# Tuning a nanobody against a YbjN domain protein

The target was a YbjN domain-containing protein from Paracoccaceae.

Target sequence: MPAGHTAAETLDAGDPGVVAAVMQGNGYRAELAYEADGQAYIGSATQGLNFEVDFYFCTGGRDCKLMAFLASFTLDEDVPVAMADTWNQEHIFGRAFLGQEPDRIYIDHVVLTEGGLTRENLAYVLSSWNNVIVEFADAIGYR

Starting nanobody, numbered sequentially along the chain: DVQLVESGGGLVQPGGSLRLSCAASESEFTYYSDAWYRQGPGEQRELVAVIFGGGLKFYADSVKGRFTISRDNAKNMVYLLMSNLRPEDTAVYYCNRGRGSPWGQGTQVTVSS

Every structure and binding effect here was computed rather than measured.

## 1. Y32F and F52P

With Y32F and F52P in place, the binder was predicted to underperform the starting design. In CDR1, Y32 had rested against target A68, L70, F97 and D108, while F52 in CDR2 met target Y56. The variant gave no reliable pose, possibly because proline distorted CDR2. The starting design remained the current lead.

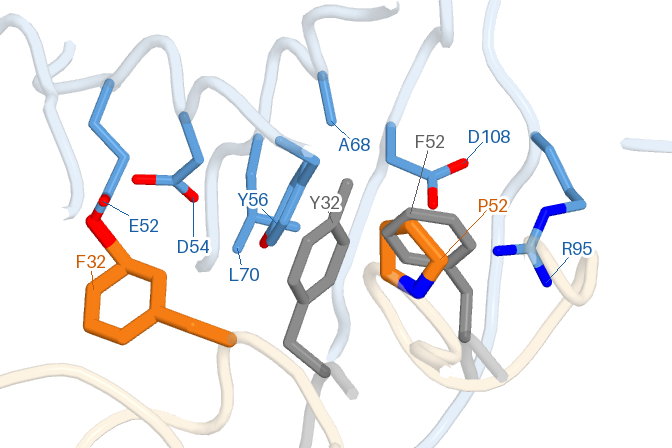
Y32F and F52P near target Y56, L70 and D108, with old side chains gray, new ones orange and target residues blue. These views use one predicted model apiece and draw its polar contacts as dashes; a bond that most other predictions lack is treated as absent in the text.

## 2. G98A and R99G

The G98A/R99G variant had far lower predicted affinity than the current lead. In CDR3, G98 had only grazed target Q39, but R99 lay against target Y41 and formed salt bridges with E35 and E52. The variant could not be placed confidently, and losing the positive charge beside those acids was the likelier cause.

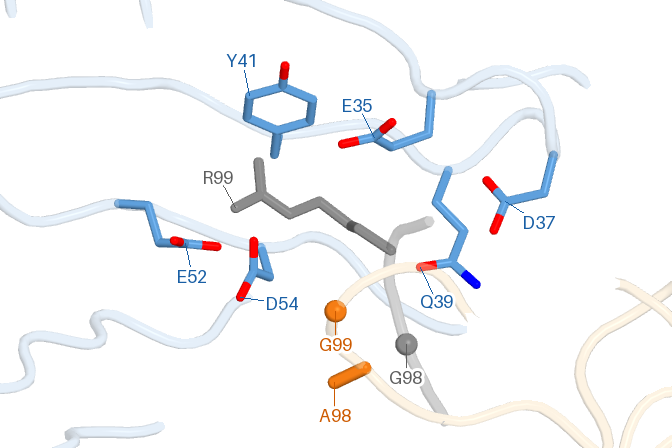
G98A and R99G, overlaid on the earlier design's pose, near target E35, Q39, Y41 and E52.

## 3. Y31H and F58V

The Y31H/F58V mutant looked like a wash in the predictions. In CDR2, valine kept F58's contact with target F57 but lost L66. Position 31 in CDR1 remained peripheral, while binder T30 picked up target E101, perhaps compensating. Neither mutation was kept.

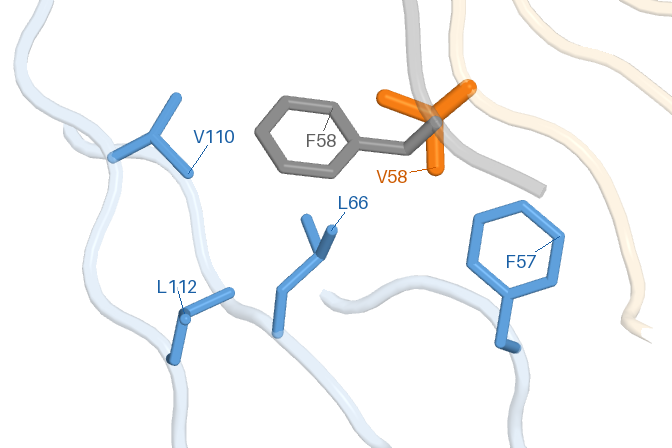
F58V beside target F57, L66, V110 and L112.

## 4. E28I and G54S

The computed effect of E28I and G54S on binding was favorable, making this the current lead. G54 in CDR2 had only brushed target R95. Serine nestled against R95 and F97 and formed a backbone hydrogen bond to R95, replacing one from binder G53. Binder F52 gained target L66, A68 and V110, though framework Y37 lost its hydrogen bond to target Q39.

Position 28 in CDR1 stayed at the rim, but removing its negative charge near target E101 may also have helped.

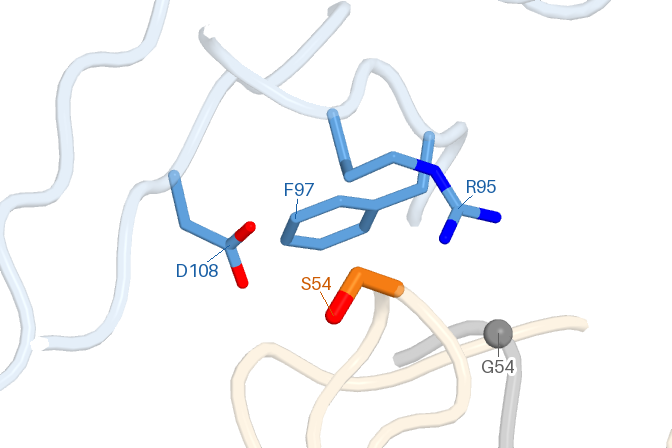
G54S beside target R95, F97 and D108.

## 5. F58V

The modelled grip of the F58V variant on the target loosened. In the current lead, F58 reached across target F57, L66, V110 and L112, whereas valine reached only F57 and L66. Tested alone, the smaller side chain apparently covered too little of this hydrophobic patch, where F58 now reached farther than it had originally.

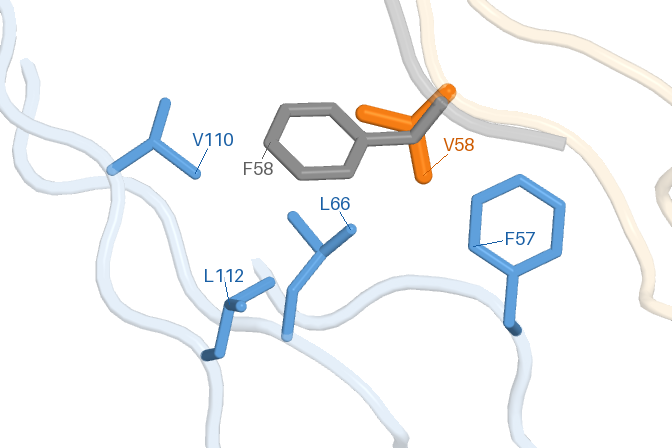
F58V facing target F57, L66, V110 and L112.

## 6. T30S and F52L

With T30S and F52L, the binder was predicted to outperform the current lead, and both were carried forward. T30 had made no stable contact, while serine skimmed target Q100, E101 and Y106. Leucine kept F52's contact with target Y56 but gave up L66, A68 and V110, and binder F58 lost target L112. These contacts did not explain the gain.

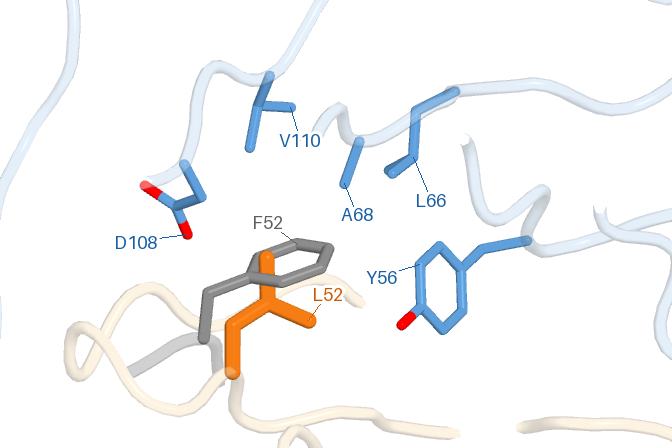
F52L among target Y56, L66, A68 and V110.

## 7. G53S and F58W

Predicted affinity was far lower for the G53S/F58W variant. G53 had sat at the edge of target F97, and F58 against target F57, L66 and V110. No dependable pose emerged. Both mutations added bulk to CDR2, so crowding was plausible, as was a need for glycine's flexibility.

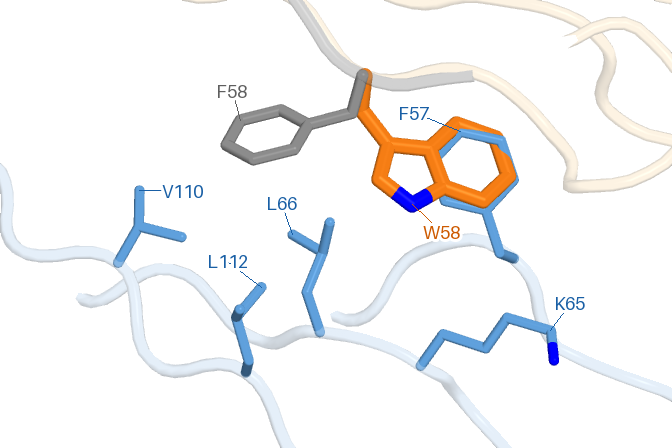
F58W, overlaid on the earlier design's pose, near target F57, K65, L66 and V110.

## 8. S30E and R99Y

Honestly, the S30E/R99Y mutant looked like a big step backward in the predictions. Binder E30 settled against target E101, bringing like charges together. Tyrosine at 99 still touched target E35, but lost arginine's contact with Y41 and its salt bridges to E35, E52 and D54. A neutral ring was probably a poor partner for that acidic cluster.

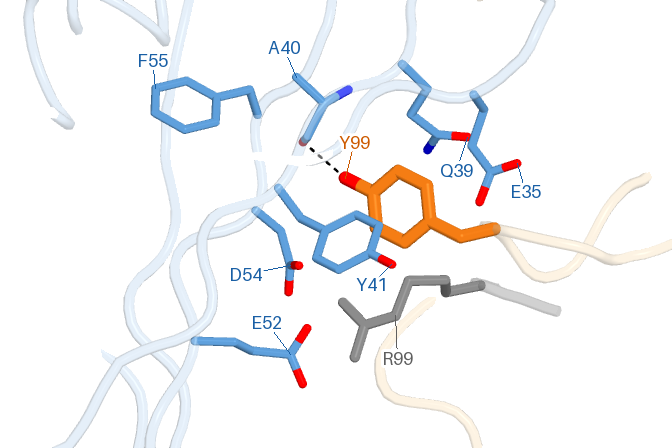
R99Y near target E35, Y41, E52 and D54.

## 9. Y31P and Y32T

Y31P and Y32T had a favorable predicted effect on binding and joined the current lead. Y31 had lacked a steady partner, whereas proline leaned on target Y106. Threonine gave up Y32's packing and its hydrogen bond to target D108, making only glancing contacts.

Elsewhere in CDR1, S27 gained a hydrogen bond to target Q100, and F29 settled onto target F97 and G99. A stiffer backbone and a smaller side chain may together have reseated the loop.

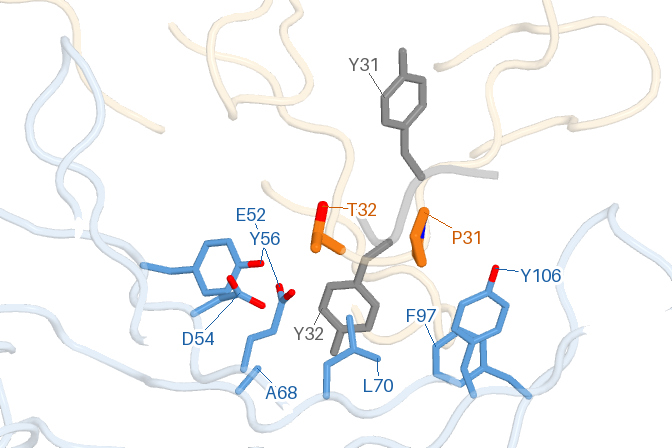
Y31P and Y32T near target Y56, L70, F97 and Y106.

## 10. G53F and R99K

The computed grip of the G53F/R99K variant loosened sharply. Binder F53 spread over target F97, G99 and Y106, apparently displacing binder F29 from the first two, and S27 lost its hydrogen bond. Lysine kept a backbone hydrogen bond to target E35 and the salt bridge to E52, but not those to E35 and D54. Its compact charged tip probably could not span the acids as arginine's broad one had.

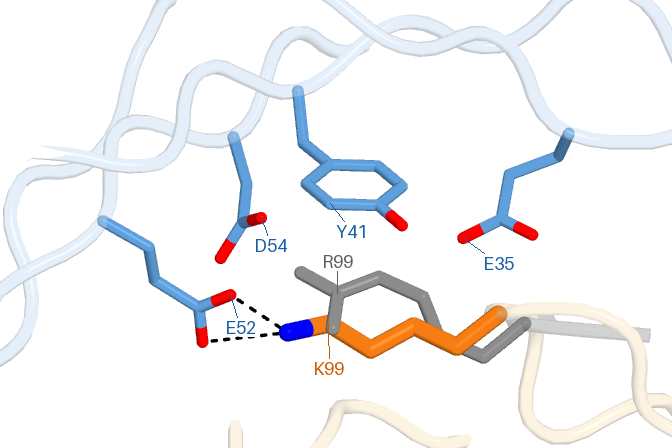
R99K facing target E35, Y41, E52 and D54.

## 11. Y59F and R99F

With Y59F and R99F in place, the binder was predicted to fall far short of the current lead. Position 59 in CDR2 grazed target F57 either way. Phenylalanine at 99 only brushed target E35, with all of arginine's salt bridges gone, and binder F29 lost much of its packing. The missing charge was again the main suspect.

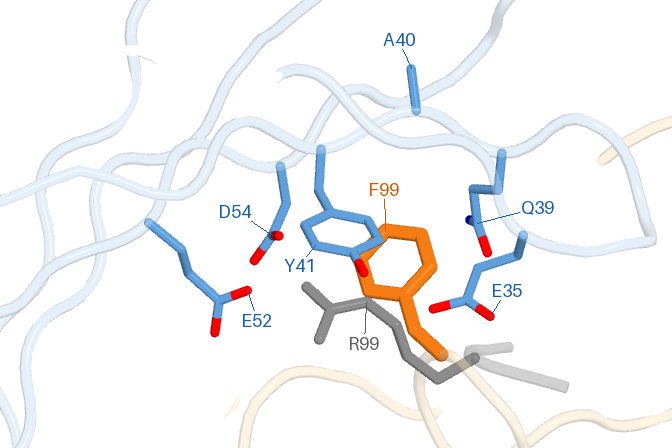
R99F near target E35, Y41, E52 and D54.

## 12. T32M and S54G

The T32M/S54G variant had far lower computed affinity. Methionine, like threonine, made only faint contacts. Glycine, however, surrendered S54's hydrogen bonds to target R95 and D108 and its snug fit against R95 and F97. Binder S27 and F29 also lost contacts, so both loops may have contributed.

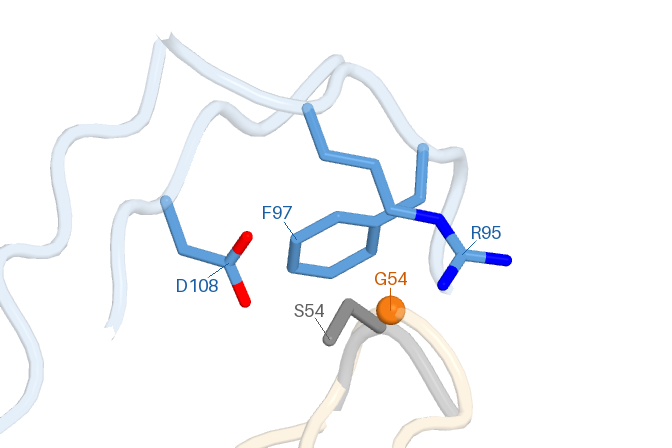
S54G beside target R95, F97 and D108.

## 13. S27V and S54N

In the predictions, the S27V/S54N mutant looked like a major setback. Valine touched target Q100 but lacked the hydroxyl for serine's hydrogen bond. Asparagine still bonded to target D108, yet lost F97 and the backbone hydrogen bond to R95, suggesting that size mattered alongside polarity. Binder F29 also lost packing, and S33 lost its hydrogen bond to target Y56.

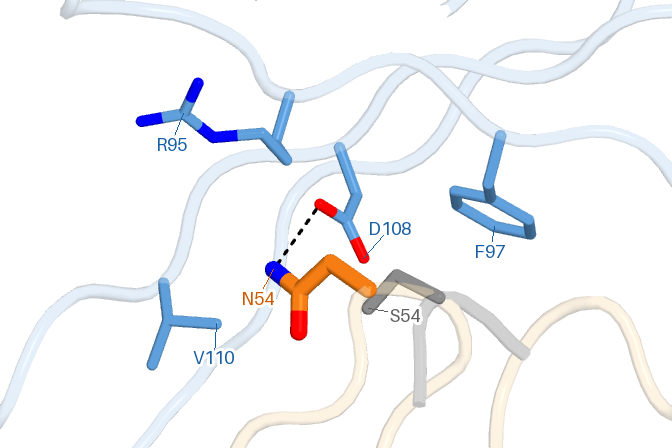
S54N near target R95, F97, D108 and V110.

## 14. G53F and F58Y

The predicted effect of G53F and F58Y on binding was strongly detrimental, and the pose was too uncertain to read. A ring at 53 may have crowded target F97, which glycine had only skimmed. Alternatively, tyrosine's hydroxyl may have suited F58's greasy site on target F57, L66 and V110 poorly.

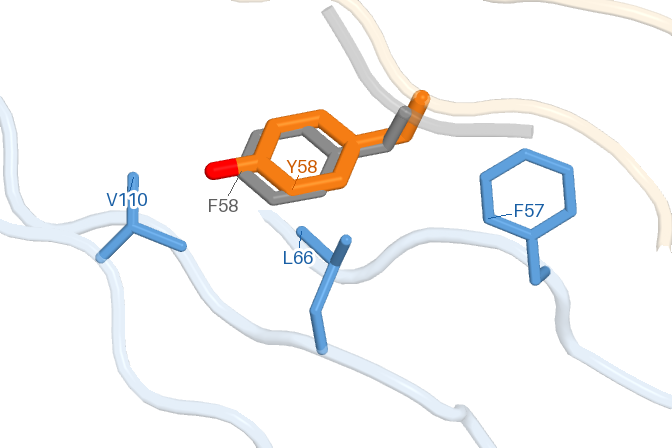
F58Y beside target F57, L66 and V110.

## 15. S101G

The modelled grip of the S101G variant tightened, and it became the current lead. Neither residue at this CDR3 position made lasting contact with the target. However, binder N96 gained a hydrogen bond to target Q39, and framework W103 gained one to target D37. Glycine's backbone freedom may have let these neighbors settle into place.

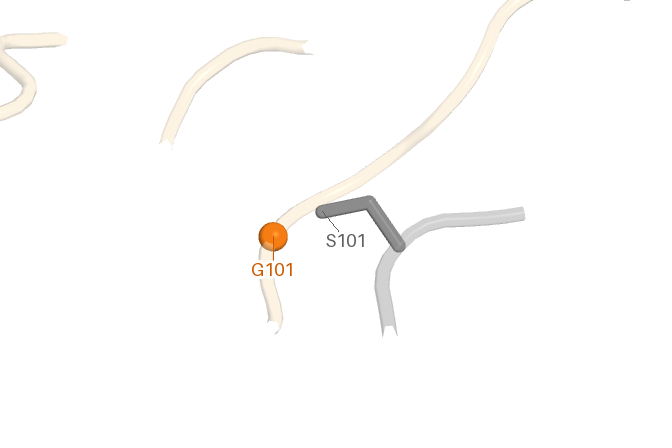
S101G, with no target residue close enough to be drawn.

## 16. I28L and F29M

With I28L and F29M, the binder was predicted to underperform the current lead. Leucine pressed more closely on target Q100 than isoleucine had. But where F29 had covered target F97, G99, Q100 and Y106, methionine only grazed Q100. A flexible chain seemed a poor substitute for a flat ring on this aromatic surface.

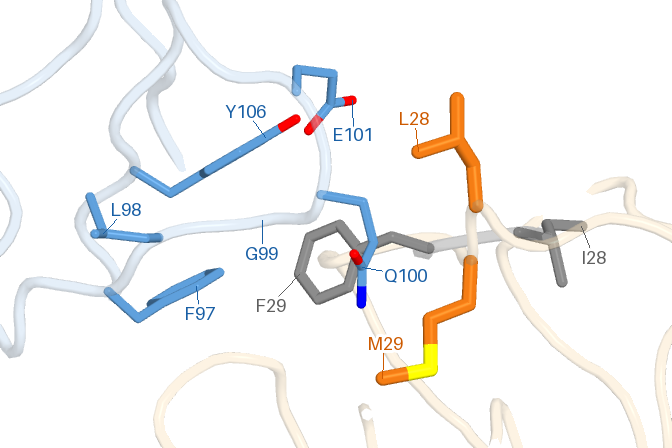
I28L and F29M near target F97, G99, Q100 and Y106.

## What this target wants from a binder

The best design carried E28I, T30S, Y31P, Y32T, F52L, G54S and S101G. It was predicted to bind far better than the starting nanobody, with a confidently modelled interface.

Final sequence: DVQLVESGGGLVQPGGSLRLSCAASESIFSPTSDAWYRQGPGEQRELVAVILGSGLKFYADSVKGRFTISRDNAKNMVYLLMSNLRPEDTAVYYCNRGRGGPWGQGTQVTVSS

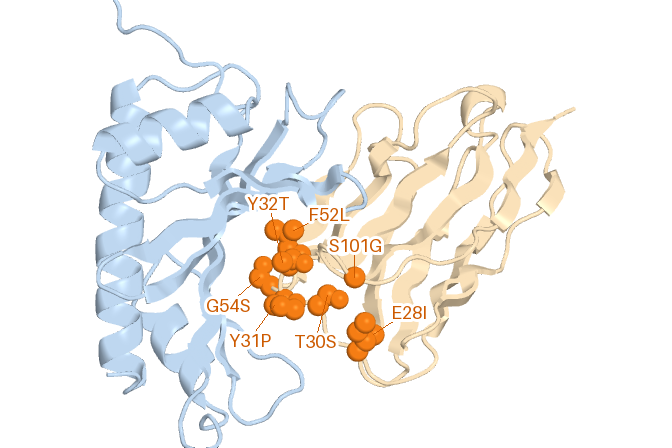
The final complex, with the target pale blue, the binder pale orange and side chains that differ from the start as orange spheres.

The predictions favored arginine at binder position 99, facing target E35, E52 and D54. They favored phenylalanine at 58 for target F57, L66 and V110, and another at 29 for target F97 and Y106. At 54 they preferred a small, polar serine that could fit beside target F97 and bond to D108.

Around these anchors, hydrophobic binder residues L47, V50, L52 and A60 covered target Y56 and F57. Binder S27, S33, N96 and W103 supplied hydrogen bonds, and D61 paired with target K65. The predictions also favored glycine at 101, and proline at 31 together with threonine at 32.

They disfavored every variant that replaced binder R99, even with lysine, as well as those that enlarged G53, put a larger ring at 58, or replaced S54 or F29. Those mutations all came in pairs, so individual blame remained an inference. Shrinking F58 to valine was neutral in one pairing, but weakened predicted binding when tested alone.